Designing a nanobody against ribosomal protein L19

The starting design is a 122-residue nanobody that the modelling cannot place with confidence on its target, 50S ribosomal protein L19 from the Parcubacteria group. Every structure and binding effect described here is a computer prediction, not a measurement.

Target sequence: MSAVKTDTKEQIGMPDVKPGMVVRVVQAFVDDKGKEINKAFRGIVIARKHGNEIGATFTVRGEASGQIIEKIFPIHSPMVKKIEVIGESKTRRSKLYFIRELSPNKIRKKLKTKYTAKK

Starting nanobody: QVQLQESGGGLVQAGGSLRLSCAASGNLSSIYLMGWYRQAPGKERELVAGIYGNGNTLYADSVKGRFTISRDNAKNTVYLQMNSLKPEDTAVYYCAVRAPLRGRTIILEYYWGQGTQVTVSS

Computed backbone of the complex, before any changes:
């Protein structure tokens, strides 16, 4: 039985993947020949489900090939190789599903995302 | 560079115990999650147990009550106590660490050990 320590955030000490972050997720796939291929997907985190449980996921909304796509990533999967946080918006909501109904201009005005400068 | 040194694997009879350890060293400012994954022949690598920086733990259902993860923060070392071992626990066990690479651009990346074999005979 695992020990669960609730409601103490001060000891985490590092960023967690949460709604409002803009991320680049590198995920591995196995092709037809059994070879591992990495693919990146960039977008805004709109939801996180199941907290820090083993089955926890986060949903990223982004654009690929001119289409708006939402992808769900299991946070503890070994195939989710890398999560780079490249920006963050201020939001009071734990879910950002409402942006699905907004134009890009309205999304930008509502979220006011600040991007991390490259160094 | 992050370096992980695993130890403690081996051959054990069913019902026995093993203790794995993994020491993390290198250019790490902090460690968010340390844990153990395992991969049996022909199967995908799966998370077995993890421990966060705040001490919270998580376990796969298949090992709850039998495995205990703990951490020595002073040594950046994680331990996996494996009790009541079963033949289905046979796998290569990999230590994994998730930590930021850079302070201004945060990269949540997994670092892997080279693996240690655990074999449980019936």
């Amino acid at each position: 039985m695992s020990a669960v320590k609730t409601d103490t955030k001060e000891q985490i000490g590092m960023p967690d993947v949460k709604p409002g972050m803009v991320v680049r997720v590198v995920q591995a796939f196995v092709d037809d020949k059994g070879k591992e291929i990495n693919k990146a997907f960039r977008g805004i985190v709109i939801a996180r489900k199941h907290g820090n449980e083993i089955g926890a996921t986060f949903t990223v909304r982004g654009e690929a090939s001119g289409q708006i796509i939402e992808k769900i990533f299991p946070i503890h999967s070994p195939m989710v190789k890398k999560i780079e946080v490249i920006g963050e918006s201020k939001t009071r909501r734990s879910k950002l599903y409402f942006i699905r109904e907004l134009s890009p201009n309205k999304i930008r005005k509502k979220l006011k995302t600040k991007y991390t400068a490259k160094k | 560079q992050v370096q992980l040194q695993e130890s403690g694997g081996g051959l054990v009879q069913a019902g026995g115990s093993l203790r794995l350890s993994c020491a993390a060293s290198g250019n790490l400012s902090s460690i968010y999650l340390m844990g153990w994954y395992r991969q049996a022949p022909g199967k995908e690598r799966e998370l077995v147990a993890g421990i966060y920086g705040n001490g919270n733990t998580l376990y796969a259902d298949s090992v709850k009550g039998r495995f205990t993860i703990s951490r020595d923060n002073a040594k950046n070392t994680v331990y996996l106590q494996m009790n009541s071992l079963k033949p289905e626990d046979t796998a290569v066990y990999y230590c994994a660490v998730r930590a930021p690479l850079r302070g201004r651009t945060i990269i949540l990346e997994y670092y892997w050990g080279q693996g240690t074999q655990v074999t449980v005979s019936s």

Numbering runs sequentially along each chain, not by an antibody scheme. Each design edits the template, meaning the best nanobody so far. CDR1, CDR2 and CDR3 are its variable loops.

What happens on changing arginine 98 to leucine in CDR3?

Result: The edit is predicted to be harmful and is dropped. Neither version has a reliable placement, so contacts cannot explain why.

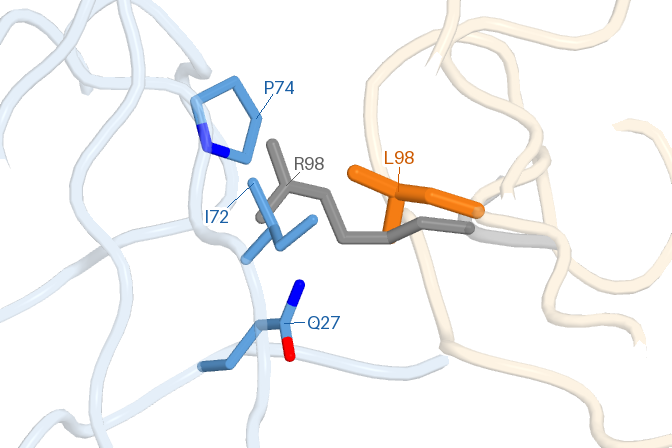
Arginine 98 to leucine, with the old binder overlaid on the new pose: old side chain gray, new one orange, and target Gln27, Ile72 and Pro74 blue. These views use one predicted model apiece and draw its polar contacts as dashes; the text goes by what most predictions agree on, which may be fewer bonds.

What about tyrosine 32 to proline in CDR1, with tyrosine 110 to tryptophan in CDR3?

Result: Predicted binding is far stronger, and this becomes the template. The nanobody now has a defined position. Its Trp110 rests against target His76, Ser77 and Pro78 and hydrogen-bonds to the backbone of Ser77 and Val80, while its Pro32 makes no lasting contact. The larger ring plausibly provides an anchor, though the paired edits prevent assigning credit.

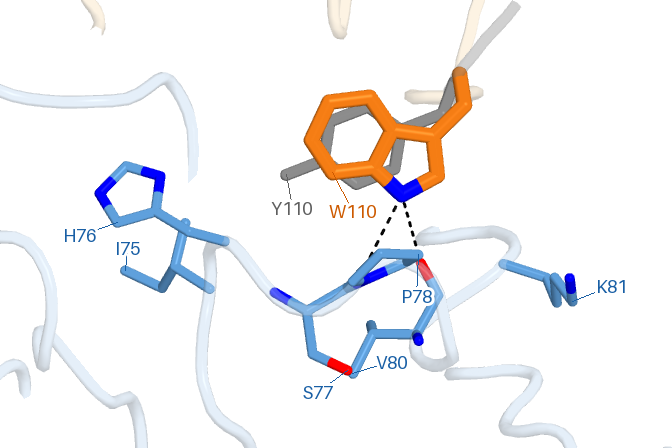
Tyrosine 110 to tryptophan, with target His76, Ser77, Pro78 and Val80.

How does the template respond to leucine 58 to alanine in CDR2 and glutamate 109 to aspartate in CDR3?

Result: The pair is predicted to be severely damaging and is discarded. Binder Leu58 lies against target Ile54, and binder Glu109 forms a salt bridge with target Lys82. With both shortened, the placement becomes uncertain, perhaps because one or both no longer reach.

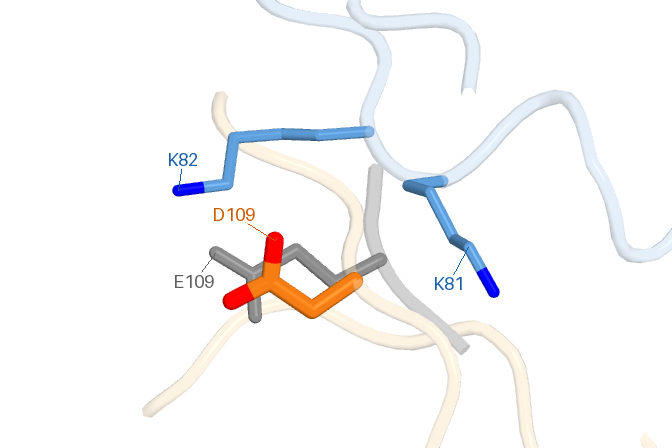
Glutamate 109 to aspartate, with target Lys81 and Lys82.

What does arginine 98 to phenylalanine do?

Result: It is computed to be highly unfavorable, so Arg98 stays. This binder arginine hydrogen-bonds to the backbone of target Ile75 and Val80. A phenyl ring cannot donate such bonds, which may explain why the variant finds no convincing position.

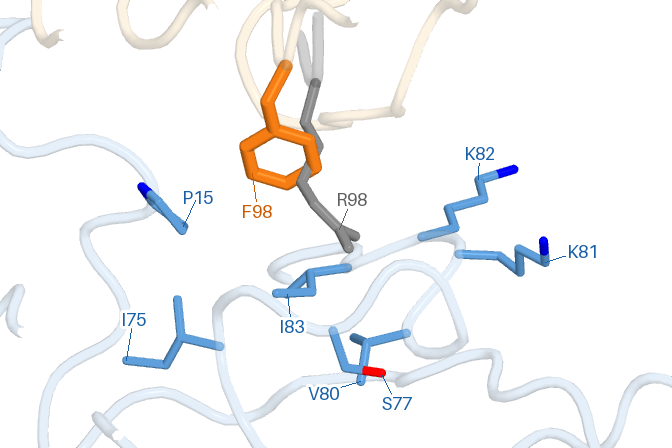
Arginine 98 to phenylalanine, with target Ile75, Ser77 and Val80.

And arginine 98 to glycine with isoleucine 107 to threonine, both in CDR3?

Result: This design is expected to be a much weaker binder and is set aside. Glycine removes the arginine's hydrogen-bonding group, and threonine replaces an isoleucine that sits against target Lys82 and Glu84. No dependable pose remains, and this design alone cannot separate the two effects.

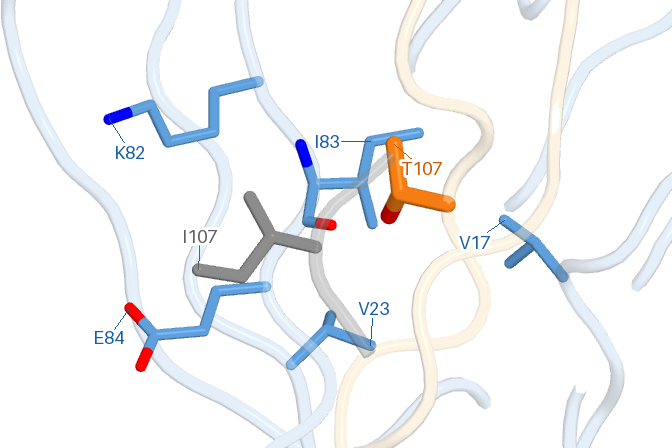
Isoleucine 107 to threonine, overlaid on the earlier design's pose, with target Lys82, Ile83 and Glu84.

What follows from asparagine 54 to glutamate in CDR2?

Result: Predicted binding is weaker, and the template stands. Binder Asn54 has no consistent partner, and the glutamate only grazes target Gln11 in a shifted pose. The added charge seems to find nothing to pair with.

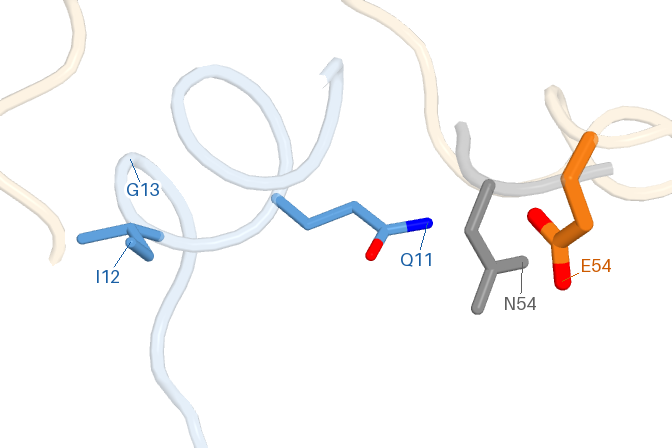
Asparagine 54 to glutamate, with target Gln11, Ile12 and Gly13.

How does tyrosine 52 to lysine in CDR2 fare?

Result: It is predicted to be tolerated, with no real gain, and is not kept. Binder Tyr52 leans on target Asn52. The lysine hydrogen-bonds to that residue but brings its positive charge near target Arg48. The pose shifts, and binder Pro32 meets target Met14. The new contacts and the repulsion may roughly cancel.

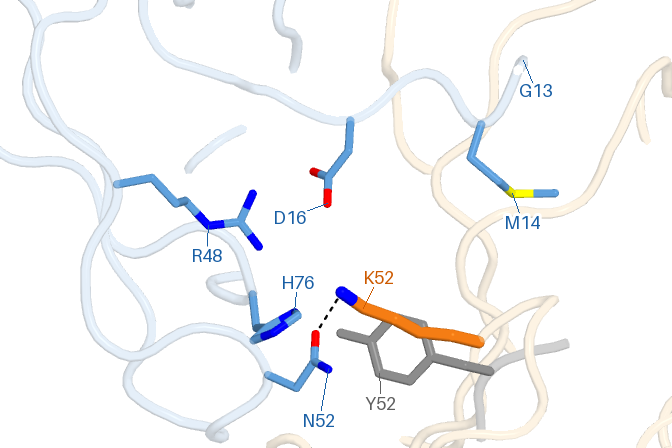
Tyrosine 52 to lysine, with target Met14, Arg48 and Asn52.

What comes of proline 100 to valine with isoleucine 107 to threonine, both in CDR3?

Result: Together they are predicted to be helpful, and both enter the template. Binder position 100 has no stable contact before or after, and Thr107 lies against target Lys82 and Glu84 as isoleucine did. Elsewhere, binder Tyr52 gains a hydrogen bond to target Asn52. A polar threonine may suit those charged neighbors, or removing proline may relax the loop.

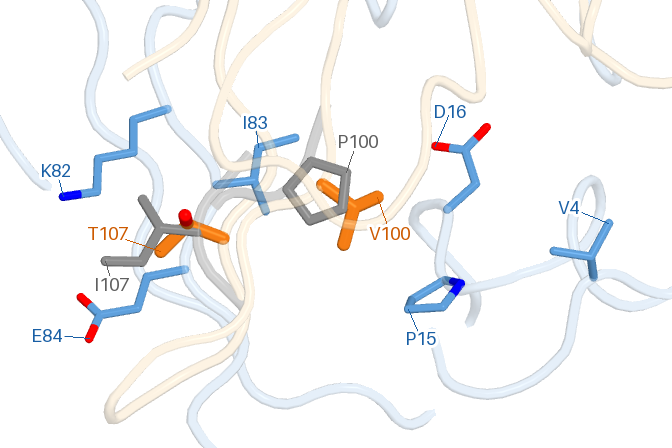
Isoleucine 107 to threonine and proline 100 to valine, with target Pro15, Lys82 and Glu84.

What about tyrosine 52 to aspartate with glutamate 109 to threonine?

Result: Predicted binding is far weaker, and neither is retained. In the template, Tyr52 hydrogen-bonds to target Asn52 and His76, and Glu109 rests on target Lys82. The variant cannot be placed reliably. Shorter reach and altered charge are both possible causes.

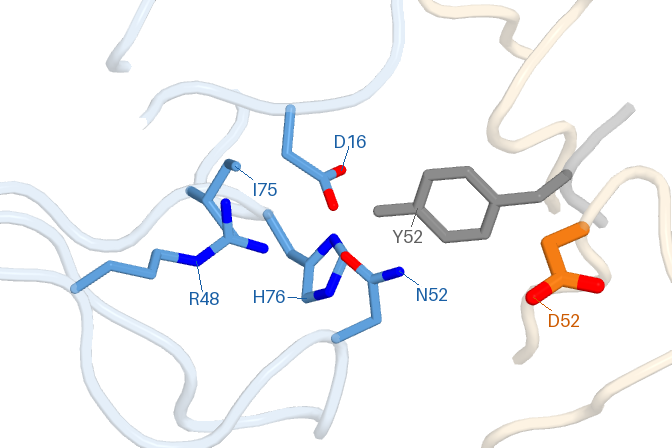
Tyrosine 52 to aspartate, with target Arg48, Asn52 and His76.

What is the effect of tyrosine 59 to methionine in CDR2 and isoleucine 106 to leucine in CDR3?

Result: The combination is computed to be unfavorable and is dropped. Binder position 59 still only brushes target Ile54, while Leu106 keeps a backbone hydrogen bond with target Val85 and adds packing there. Binder Pro32 and Leu58 pick up target Pro15 and Glu53, respectively. However, binder Leu47 leaves target His76, and binder Arg98 and Thr105 lose hydrogen bonds to target Ile75 and Glu84. These losses may outweigh the added packing.

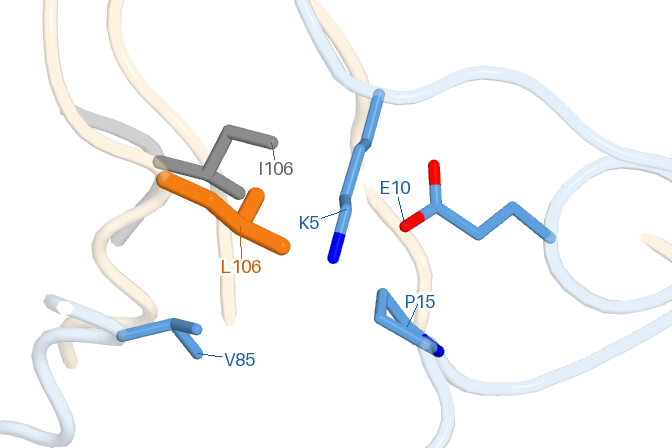
Isoleucine 106 to leucine, with target Pro15 and Val85.

How do leucine 58 to threonine in CDR2 and leucine 108 to phenylalanine in CDR3 work out?

Result: A weaker binder is expected, so the template holds. Binder Thr58 trades packing on target Ile54 and His76 for contact with Glu53 and a hydrogen bond to the Ile54 backbone. Binder Phe108 keeps its backbone bond with target Ile83 and adds packing on Asp16, Ile83 and Val85. The cost may lie in the lost leucine packing, or in binder Tyr52 losing its hydrogen bond to target His76.

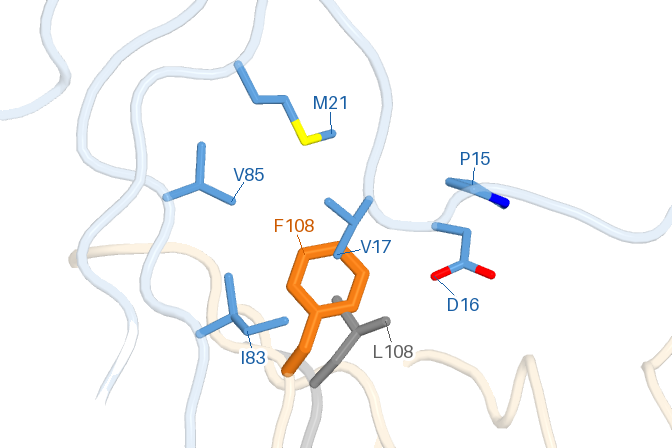
Leucine 108 to phenylalanine, with target Asp16, Ile83 and Val85.

What if tyrosine 52 to lysine is combined with arginine 98 to phenylalanine?

Result: This is predicted to be very harmful and is rejected. No trustworthy pose remains to support the hydrogen bonds both original residues make. The earlier single edits point to the loss of Arg98 as the likelier cause.

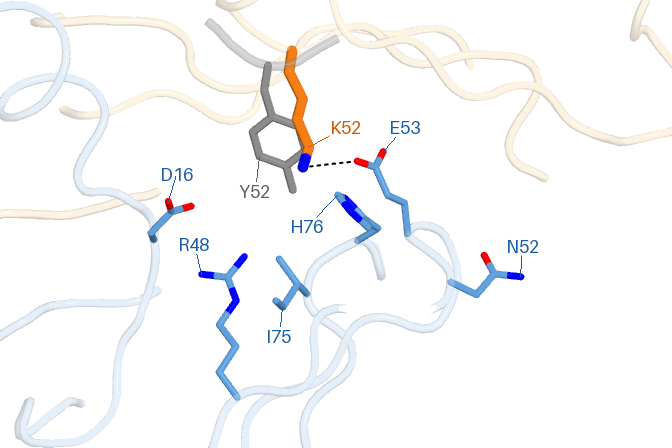
Tyrosine 52 to lysine, with target Arg48, Asn52 and His76.

What does proline 32 to tyrosine do, restoring the starting CDR1 residue?

Result: The edit is predicted to be advantageous and joins the template. Where proline has no regular partner, tyrosine nestles against target Met14, Asp16 and Ile75 and hydrogen-bonds to Arg48. A ring with a polar tip appears to suit this mixed patch. As the pose shifts, binder Val100 reaches target Pro15, and binder Tyr52 loses its bond to target Asn52. The earlier paired gain therefore probably came from Trp110.

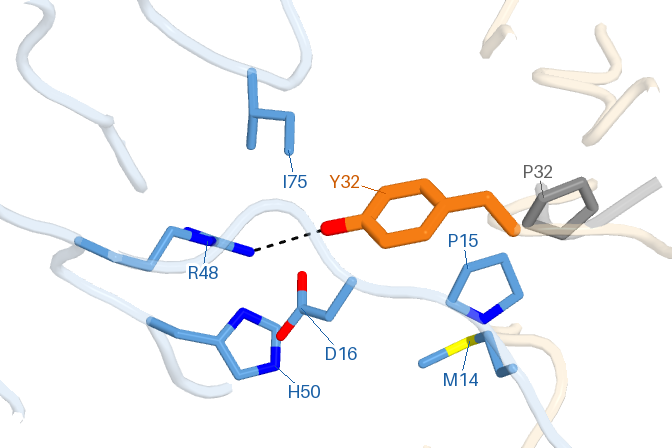
Proline 32 to tyrosine, with target Met14, Asp16, Arg48 and Ile75.

What about leucine 28 to arginine with tyrosine 32 to isoleucine, both in CDR1?

Result: They are computed to be strongly unfavorable and are not adopted. Binder Leu28 only skims target Thr6, whereas Tyr32 is well engaged, and neither replacement holds a contact. The nanobody moves: its Thr105 meets target Ala117, but its Tyr37 and Trp110 leave target Pro78, and its Val100 leaves target Pro15. Losing the tyrosine is a plausible cause, though the arginine may contribute.

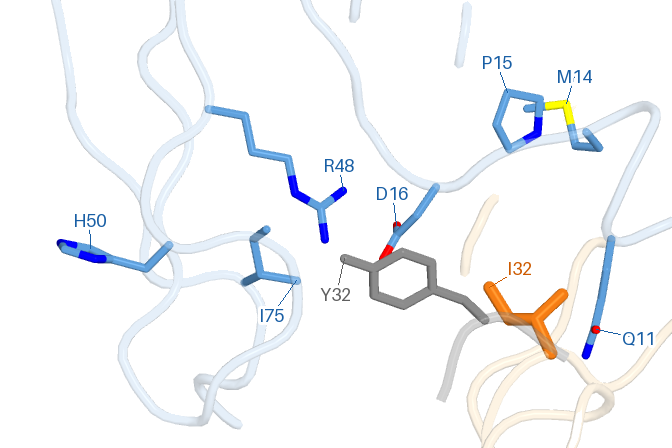
Tyrosine 32 to isoleucine, with target Met14, Asp16, Arg48 and Ile75.

How do leucine 28 to serine in CDR1 and threonine 105 to phenylalanine in CDR3 fare?

Result: They are predicted to be harmless but offer no clear benefit, so the template stays. Binder Ser28 loses the faint touch on target Thr6. Binder Phe105 spreads over target Glu84, Val85, Ile86 and Thr116 but gives up threonine's hydrogen bond to Glu84. In the shifted pose, binder Arg98 loses its bond to target Ile75, and binder Thr107 leaves target Glu84. Gains and losses apparently balance.

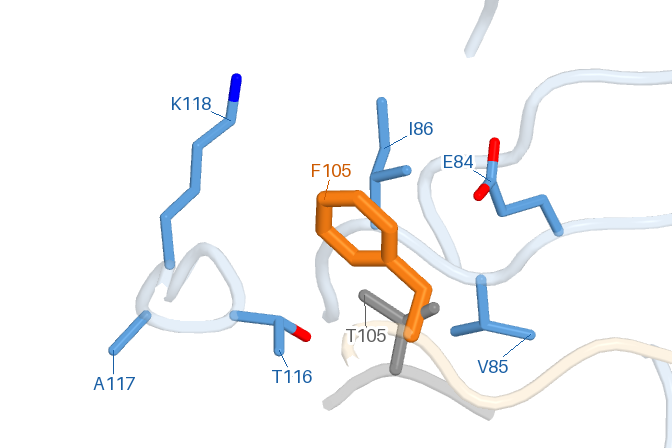
Threonine 105 to phenylalanine, with target Glu84, Val85, Ile86 and Thr116.

The best design carries proline 100 to valine, isoleucine 107 to threonine and tyrosine 110 to tryptophan. Its interface is confidently modelled, and it is expected to be a far stronger binder than the start.

Final nanobody: QVQLQESGGGLVQAGGSLRLSCAASGNLSSIYLMGWYRQAPGKERELVAGIYGNGNTLYADSVKGRFTISRDNAKNTVYLQMNSLKPEDTAVYYCAVRAVLRGRTITLEWYWGQGTQVTVSS

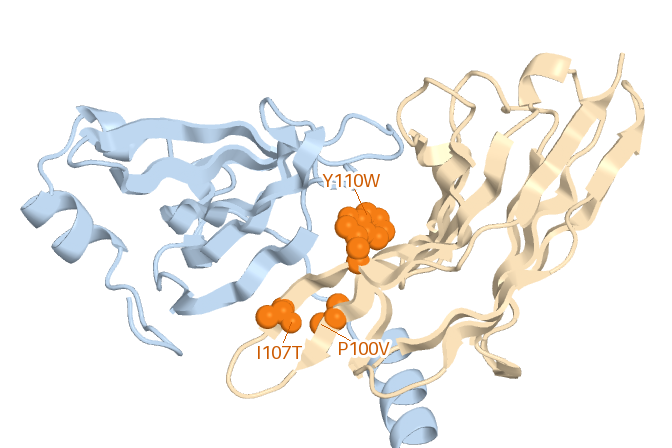
The final complex, with the target pale blue, the binder pale orange and side chains that differ from the start as orange spheres.

Against this target, the predictions favor a CDR3 whose positions 106, 108 and 110 pair backbone to backbone with target Val85, Ile83 and Lys81. They favor tryptophan at binder position 110, against target His76 and Pro78, and arginine at 98, donating hydrogen bonds to the target backbone. Tyrosine at 32 supplies both packing and a bond to target Arg48. Binder Val100 and Thr107 are favored as a pair. Around them, binder Leu47 and Leu58 cover target Ile54, and framework Tyr37, Arg45 and Trp112 meet target Pro78.

The predictions argue against replacing binder Arg98 or Tyr32, or placing glutamate at 54. Less certainly, since the edits came in pairs, they discourage shortening binder Leu58 or Glu109. Extra packing at 105, 106 or 108 brings no predicted gain in designs that also lose hydrogen bonds.